# Substitutions in a minibinder against an archaeal 8-oxo-dGTP diphosphatase

A histidine at the start of a helix, just past a short loop containing proline and glycine, marks the site examined here. The target was the 8-oxo-dGTP diphosphatase of a Candidatus Bathyarchaeota archaeon, possibly a single domain of it, and the binder was a 70-residue minibinder.

Target sequence: MLKTVETVSFLLIKDSKILVERRRKYRINDPGAIVVPGGHVDPGETHIEAVKRELLEEVGVDCDSFRFFDRMLCESDTEYQMNSWYICESWKGKPVVTEAEEIFYLGGDELDKLSLVYDRKVISRLFREEIVPKSNYL

Starting binder sequence: MEYDPDKYLFEILYNSGTNKAYVLVKELDENGLYWLVDEREEDAEVVAEEFGIDVDDLYELGFIEVRRRQ

Computed backbone of the complex, before any changes:
Amino acid sequence: MLKTVETVSFLLIKDSKILVERRRKYRINDPGAIVVPGGHVDPGETHIEAVKRELLEEVGVDCDSFRFFDRMLCESDTEYQMNSWYICESWKGKPVVTEAEEIFYLGGDELDKLSLVYDRKVISRLFREEIVPKSNYL
Amino acid sequence: MEYDPDKYLFEILYNSGTNKAYVLVKELDENGLYWLVDEREEDAEVVAEEFGIDVDDLYELGFIEVRRRQ
Repeated sequence: MLKTVETVSFLLIKDSKILVERRRKYRINDPGAIVVPGGHVDPGETHIEAVKRELLEEVGVDCDSFRFFDRMLCESDTEYQMNSWYICESWKGKPVVTEAEEIFYLGGDELDKLSLVYDRKVISRLFREEIVPKSNYL
Repeated sequence: MEYDPDKYLFEILYNSGTNKAYVLVKELDENGLYWLVDEREEDAEVVAEEFGIDVDDLYELGFIEVRRRQ
């Protein structure tokens, strides 16, 4: 029986777009994939502790205000990941690349660039329900 | 199911899109590592009553962590 591990992802929203990363090509899982950033929940961590740690490690941002958004069982090459997506509220600073090849923002019309079906499903819902388009073209 | 509070942690995650909450049951192993051993999804009000929490807190916070004692 394959082991199910817990993972978390963080949703940084700015100017009606969400932050994503491109994984480095030498990674074993999903090399070069464009994904919503996150990581494993470490032993003894709650989800909020894990997402706060991953946010700092992956993009150098500190945040104390999160809201659970969605949860989905995701299959990877080596394990099942029960992943939970958290919206980061009231975050400040400029995200910086650390371990990923690059980080950048995706708009709601660019969701086909996400490499994983799980991210596409969740982010599609995010754009329908949580991200209000800016009225700057009128 | 009966849960020893010295060995179990409950994480309750509220999904406003469905008005349901996930109840994650984690068990502490002999090495001090938590493992997800059970999960269910139920109406948020049912979960709040089960754990004795104010459902409005769950709506506001989106998550609550609970350890139970006998």

All structures and changes in binding were predicted by computation, and none was checked experimentally. Each trial made substitutions in the parent, the best design at that point, and was compared with it. The starting design could not be placed reliably on the target.

## Trial 1. L13→I/E65→Y

L13→I/E65→Y came out behind in the prediction. The substitutions moved a side-chain branch closer to the backbone in binder strand 1 and replaced an acid with an aromatic ring in strand 4. Neither design had a dependable binding position, so contacts could not explain the difference. The starting design remained the parent.

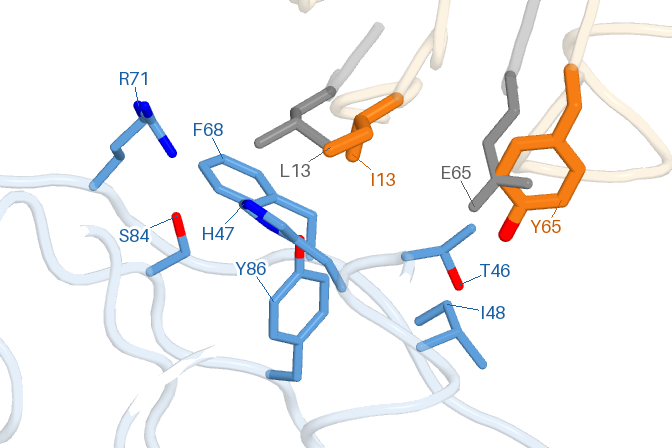
L13→I/E65→Y near target T46, H47, I48, F68 and Y86, with old side chains in gray, new ones in orange and target residues in blue. In every panel, a dashed line is a polar contact in that particular model; the text goes by what most predictions agree on, which may be fewer bonds.

## Trial 2. L33→R/F63→M

L33→R/F63→M was predicted to weaken binding. Binder strand 3 gained a positive charge, and strand 4 exchanged a rigid ring for a flexible chain. The placement stayed uncertain, leaving no contacts to interpret, and the pair was dropped.

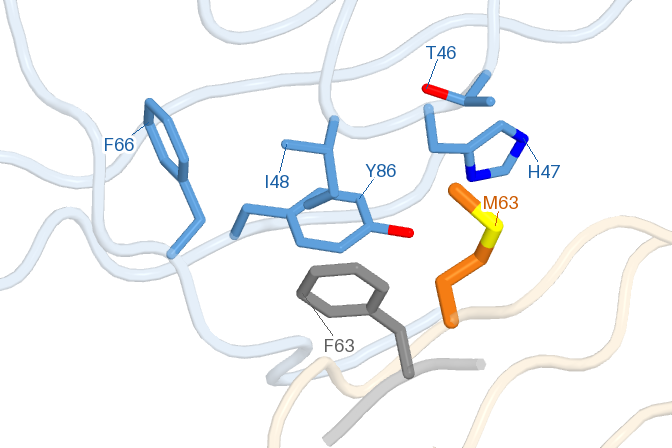
F63→M with target T46, H47, I48, F66 and Y86.

## Trial 3. K26→Y/Y34→A

K26→Y/Y34→A was predicted to boost binding greatly, and it became the parent. The binder now adopted a well-defined position. Y26, in strand 2, rested against target T46 and hydrogen-bonded to the backbone of H47. A34, in strand 3, formed a backbone-to-backbone hydrogen bond with target G44.

Removing the large ring at position 34 may have let the strand approach the target loop, while the new tyrosine supplied both a packing surface and a hydroxyl. Their separate contributions were not resolved.

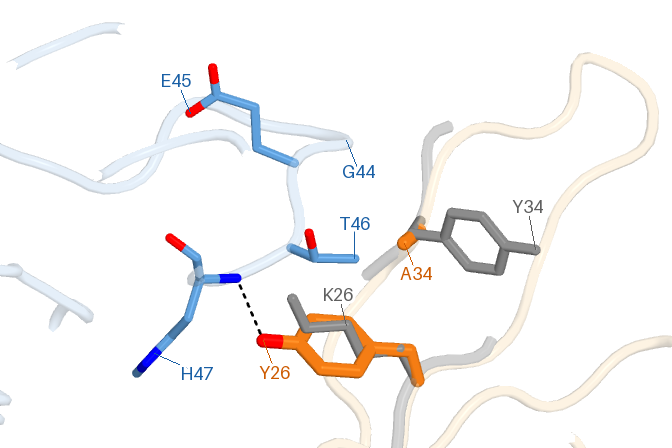
K26→Y/Y34→A with target G44, E45, T46 and H47, the old binder superimposed on the new pose.

## Trial 4. L13→F/L24→F

L13→F/L24→F was computed to be strongly unfavorable and was discarded. In binder strand 1, L13 had lain against target F68 and Y86, and F13 also reached I48. In strand 2, F24 kept the leucine's contact with target H47 and added R71.

Elsewhere, binder E11 lost its packing against H47, and binder N15 lost hydrogen bonds to target D70 and R125. The larger rings may have crowded the interface, gaining contacts at the expense of their neighbors' fit.

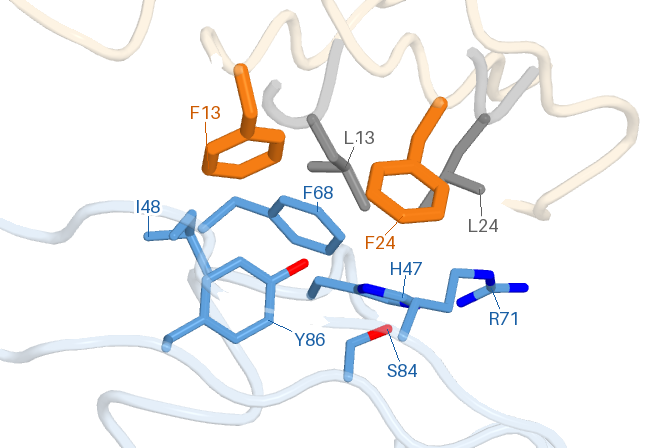
L13→F/L24→F with target H47, I48, F68, R71, S84 and Y86.

## Trial 5. G17→P/W35→Y

G17→P/W35→Y was predicted to strengthen binding and was carried forward. In a binder loop, G17 had only grazed target R125, whereas P17 packed against it. Y35, in strand 3, covered target P43 and G44 as the tryptophan had. Binder A34 gained a backbone hydrogen bond to target E45.

Proline may have stiffened the loop while offering a nonpolar surface to the arginine, although neither substitution was tested alone. Binder N15 lost its hydrogen bonds to target D70 and R125 here too, suggesting that they were dispensable.

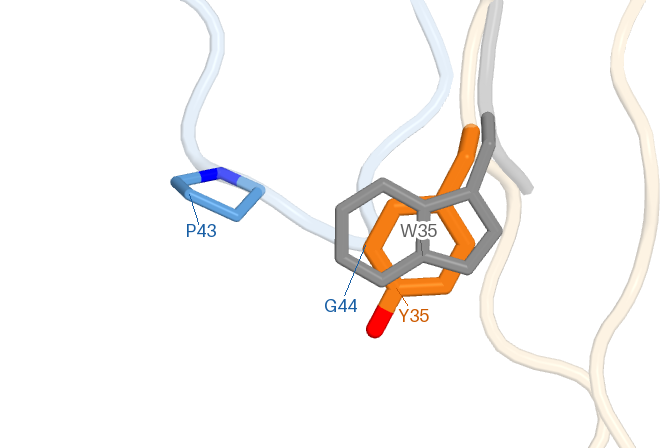
W35→Y with target P43 and G44.

## Trial 6. N15→F/Y22→F

N15→F/Y22→F left predicted binding about the same. In binder strand 1, N15 had made glancing contact with target F68, F69 and R125, while F15 lay against F68 and D70. In strand 2, F22 retained the tyrosine's packing with target F68 and R71, which apparently needed no hydroxyl. The added nonpolar surface brought no net benefit, and the parent was kept.

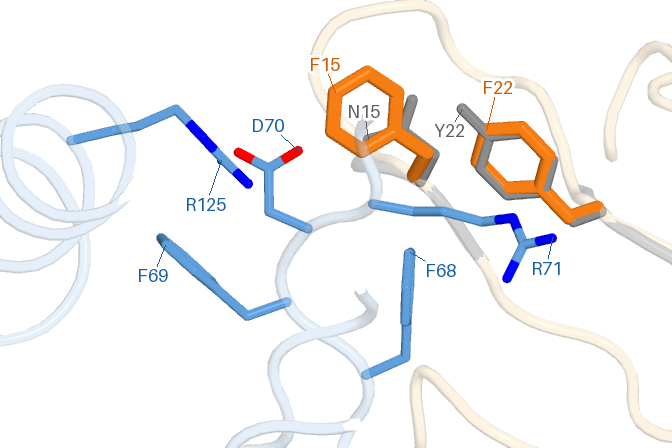
N15→F/Y22→F with target F68, F69, D70, R71 and R125.

## Trial 7. L24→A/F63→L

L24→A/F63→L came out far behind in the prediction and was set aside. In the parent, binder L24 met target H47, and binder F63 sat against target I48 and Y86. With both side chains reduced, the binder no longer had a reliable position. The loss of nonpolar packing probably mattered, though either substitution could have been responsible.

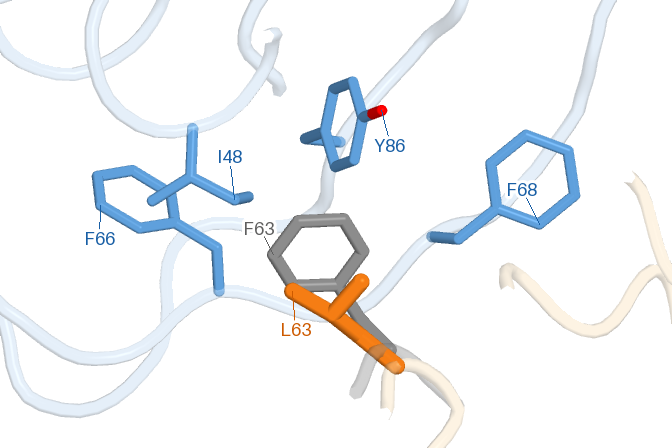
F63→L with target I48, F66, F68 and Y86.

## Trial 8. L9→A/Y22→F

L9→A/Y22→F was computed to be favorable and became the parent. L9, in binder strand 1, had touched target T46, but A9 made no persistent contact. F22 again preserved the packing with target F68 and R71, and R67 in a binder loop gained a salt bridge to target E49.

Since Y22→F had been part of a neutral pair in trial 6, the smaller residue at position 9 was a plausible, though unproven, source of the gain. It may have let the binder settle more comfortably beside T46.

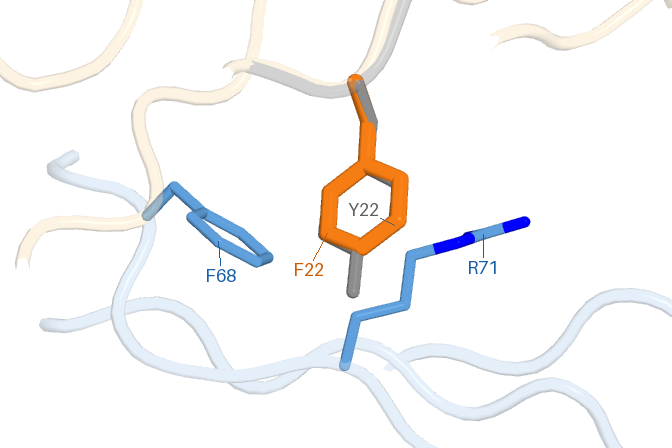
Y22→F with target F68 and R71.

## Trial 9. E11→K/E60→F

E11→K/E60→F was predicted to diminish binding sharply. E11, in binder strand 1, had packed against target T46 and H47 and hydrogen-bonded to T46 and the backbones of H47 and I48. E60, in binder helix 2, had only brushed target R67. The variant lacked a dependable placement and was dropped.

The first turn of a helix exposes backbone NH groups, which suit a carboxylate. Lysine cannot accept their hydrogen bonds, making position 11 the likelier cause.

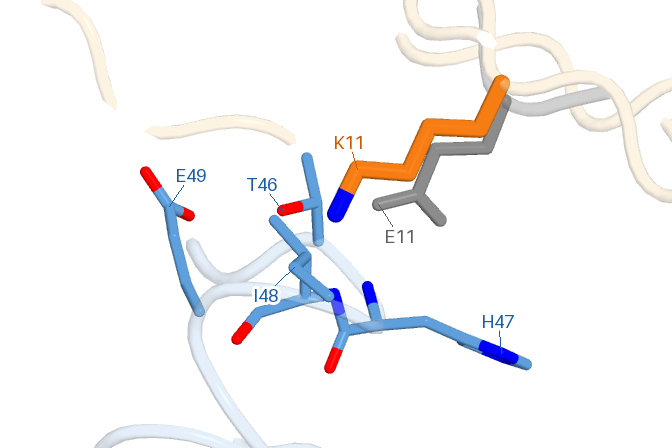
E11→K with target T46, H47, I48 and E49, the variant superimposed on the earlier design's pose.

## Trial 10. Y14→L/A34→V

Y14→L/A34→V was expected to hurt binding severely and was not kept. Position 14, in binder strand 1, barely reached target F68 before or after. V34 pressed against target G44, E45 and T46 and retained the backbone hydrogen bond to G44, but lost the one to E45. Binder F63 also exchanged its contact with target Y86 for one with F66. The branched valine may have held strand 3 away from the target loop.

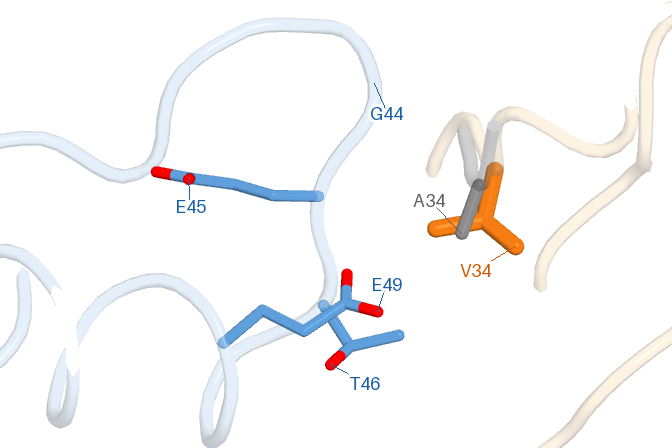
A34→V with target G44, E45, T46 and E49.

## Trial 11. L33→F/A34→V

L33→F/A34→V also fell far behind in the prediction, and the parent stood. Binder F33 contacted target G44 just as leucine had. V34 lay against target E45 and T46 and again lost the backbone hydrogen bond to E45. The same loss with a different accompanying substitution supported the inference that valine was too bulky here.

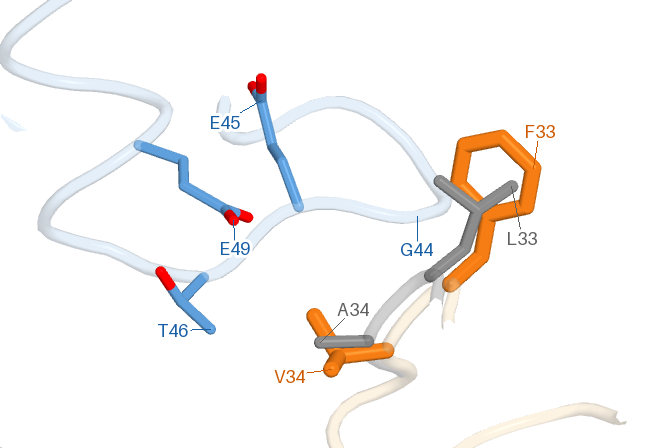
L33→F/A34→V with target G44, E45, T46 and E49.

## Trial 12. L33→K/Y35→W

L33→K/Y35→W was computed to be roughly neutral and did not replace the parent. In binder strand 3, K33 still touched target G44, presumably through its hydrocarbon stem, and W35 still covered P43 and G44. Either aromatic ring appeared to suit this flat proline-glycine surface, which hinted that the gain in trial 5 owed more to P17.

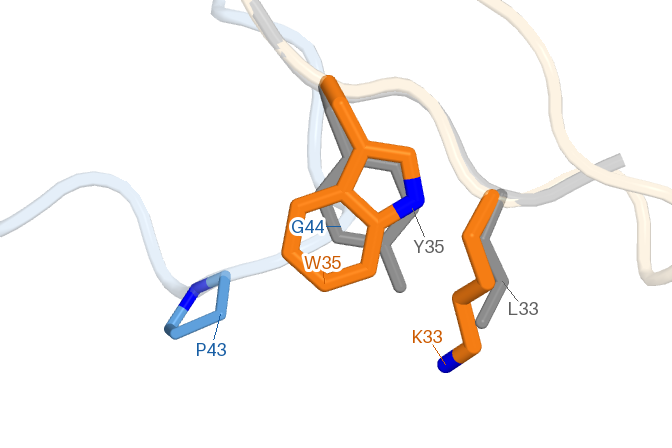
L33→K/Y35→W with target P43 and G44.

## Trial 13. E11→Q/Y35→V

E11→Q/Y35→V was predicted to weaken binding greatly and was discarded. The binder could no longer be positioned reliably. Glutamine kept the size of binder E11 but removed the charge facing target T46, H47 and I48, and its amide is a poorer hydrogen-bond acceptor. Valine removed the ring that had covered target P43 and G44. Either loss could have accounted for the result.

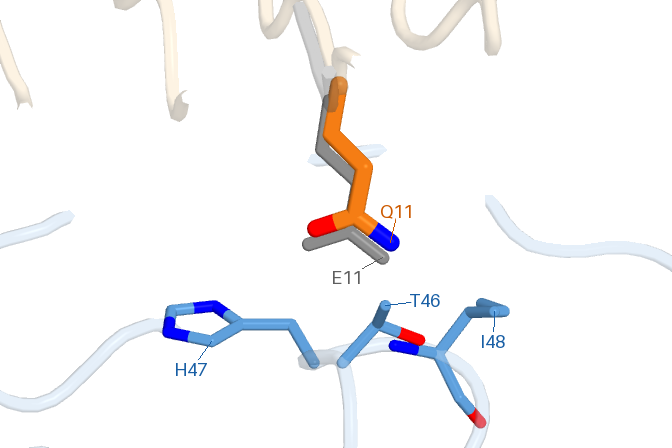
E11→Q with target T46, H47 and I48, the variant superimposed on the earlier design's pose.

## Trial 14. A34→D/F63→I

A34→D/F63→I was computed to be highly unfavorable and was not adopted. Binder D34 kept its backbone hydrogen bonds to target G44 and E45 and touched T46, but brought a negative charge close to E49. The salt bridge from binder R67 to E49 disappeared. Binder I63 retained contact with target I48 but lost Y86. Both charge repulsion and reduced aromatic packing may have contributed.

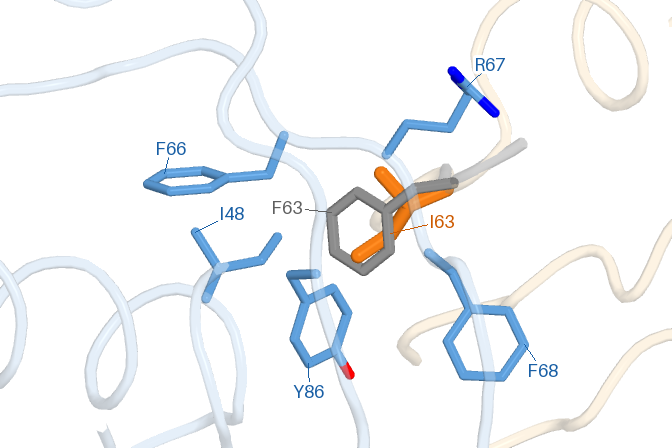
F63→I with target I48, F66, R67, F68 and Y86.

## Trial 15. E11→K/L13→M

E11→K/L13→M was expected to hurt binding substantially, and the parent was retained. Lysine removed the binder carboxylate at the start of the target helix, while methionine replaced the leucine lying against target F68 and Y86. As in the other trials that replaced E11, no trustworthy placement emerged. This pattern implicated the glutamate, although a cost from M13 was not excluded.

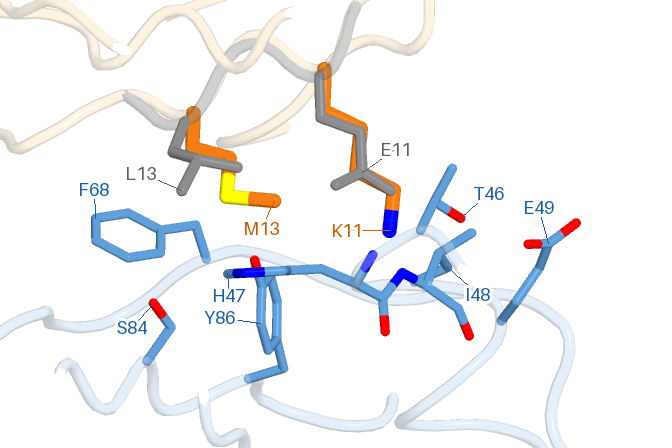
E11→K/L13→M with target T46, H47, I48, E49, F68 and Y86, the variant superimposed on the earlier design's pose.

## Trial 16. S16→E/G62→L

S16→E/G62→L was predicted to diminish binding markedly and was dropped. Both positions lay in binder loops. S16 had skimmed target R125, whereas E16 sat near the like-charged target E130. G62 had lightly touched target R67 and F68, but L62 made no lasting contact. Repulsion was one possible cause, and another was the loss of a backbone conformation that glycine allowed.

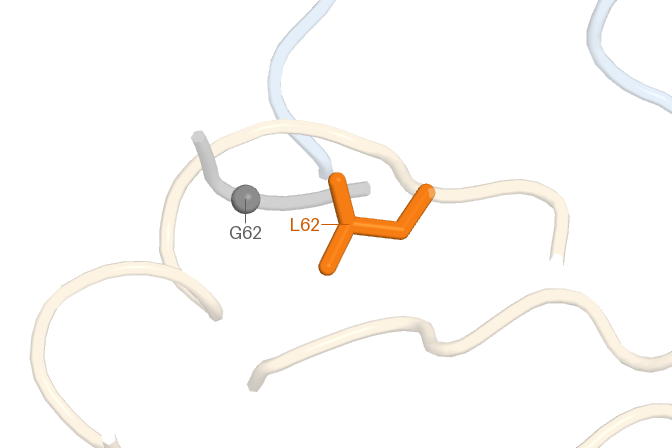
G62→L, with the old binder superimposed on the new pose and no target residue near enough to be drawn.

## Trial 17. F22→Y/L61→M

F22→Y/L61→M made no appreciable difference to predicted binding, so the parent was kept. Binder Y22 rested against target F68 and R71 as phenylalanine had, again suggesting that the hydroxyl mattered little. In binder helix 2, M61 remained as marginal to target F66 and R67 as leucine had been.

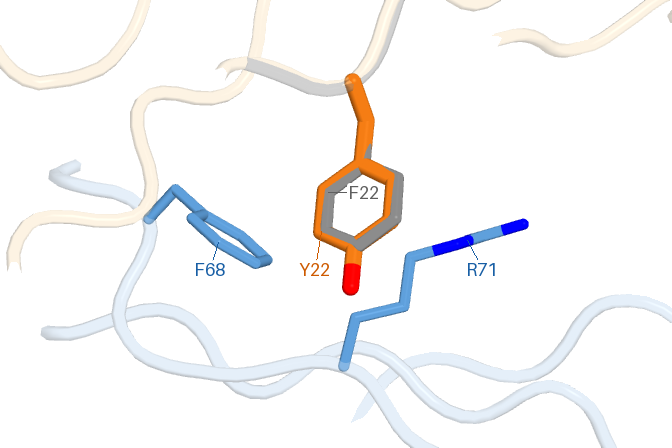
F22→Y with target F68 and R71.

## The final design

The best design came from trial 8 and carried L9→A/G17→P/Y22→F/K26→Y/Y34→A/W35→Y. It came out far ahead of the starting design in the prediction, with a confidently modelled interface.

Final binder sequence: MEYDPDKYAFEILYNSPTNKAFVLVYELDENGLAYLVDEREEDAEVVAEEFGIDVDDLYELGFIEVRRRQ

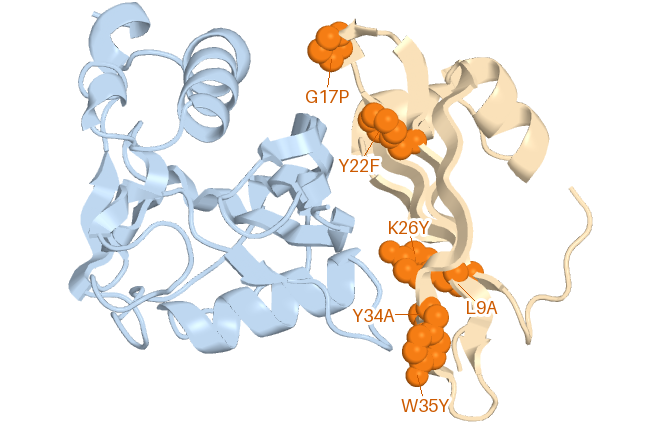
The final complex, with the target in pale blue, the binder in pale orange and side chains that differ from the start as orange spheres.

## What the target wants from a binder

The predictions favored polar anchoring at the start of the target helix: a glutamate at binder position 11, hydrogen-bonded to T46 and the backbones of H47 and I48, with binder Y26 also engaging the H47 backbone. At the adjacent target loop, they favored alanine at binder position 34, permitting backbone bonds to G44 and E45, and tyrosine or tryptophan at 35 over P43 and G44.

The preferred nonpolar packing placed binder L13 against target F68 and Y86, L24 against H47, F63 against I48 and Y86, and phenylalanine or tyrosine at 22 against F68 and R71. At the edges, the favored design had a small residue at 9, P17 against target R125, and salt bridges from binder R67 to target E49 and binder E39 to target R71.

Because substitutions were paired, these individual preferences remained inferences. The predictions argued against replacing binder E11, enlarging A34, shrinking F63, putting rings at both 13 and 24, or placing acids near target E49 and E130.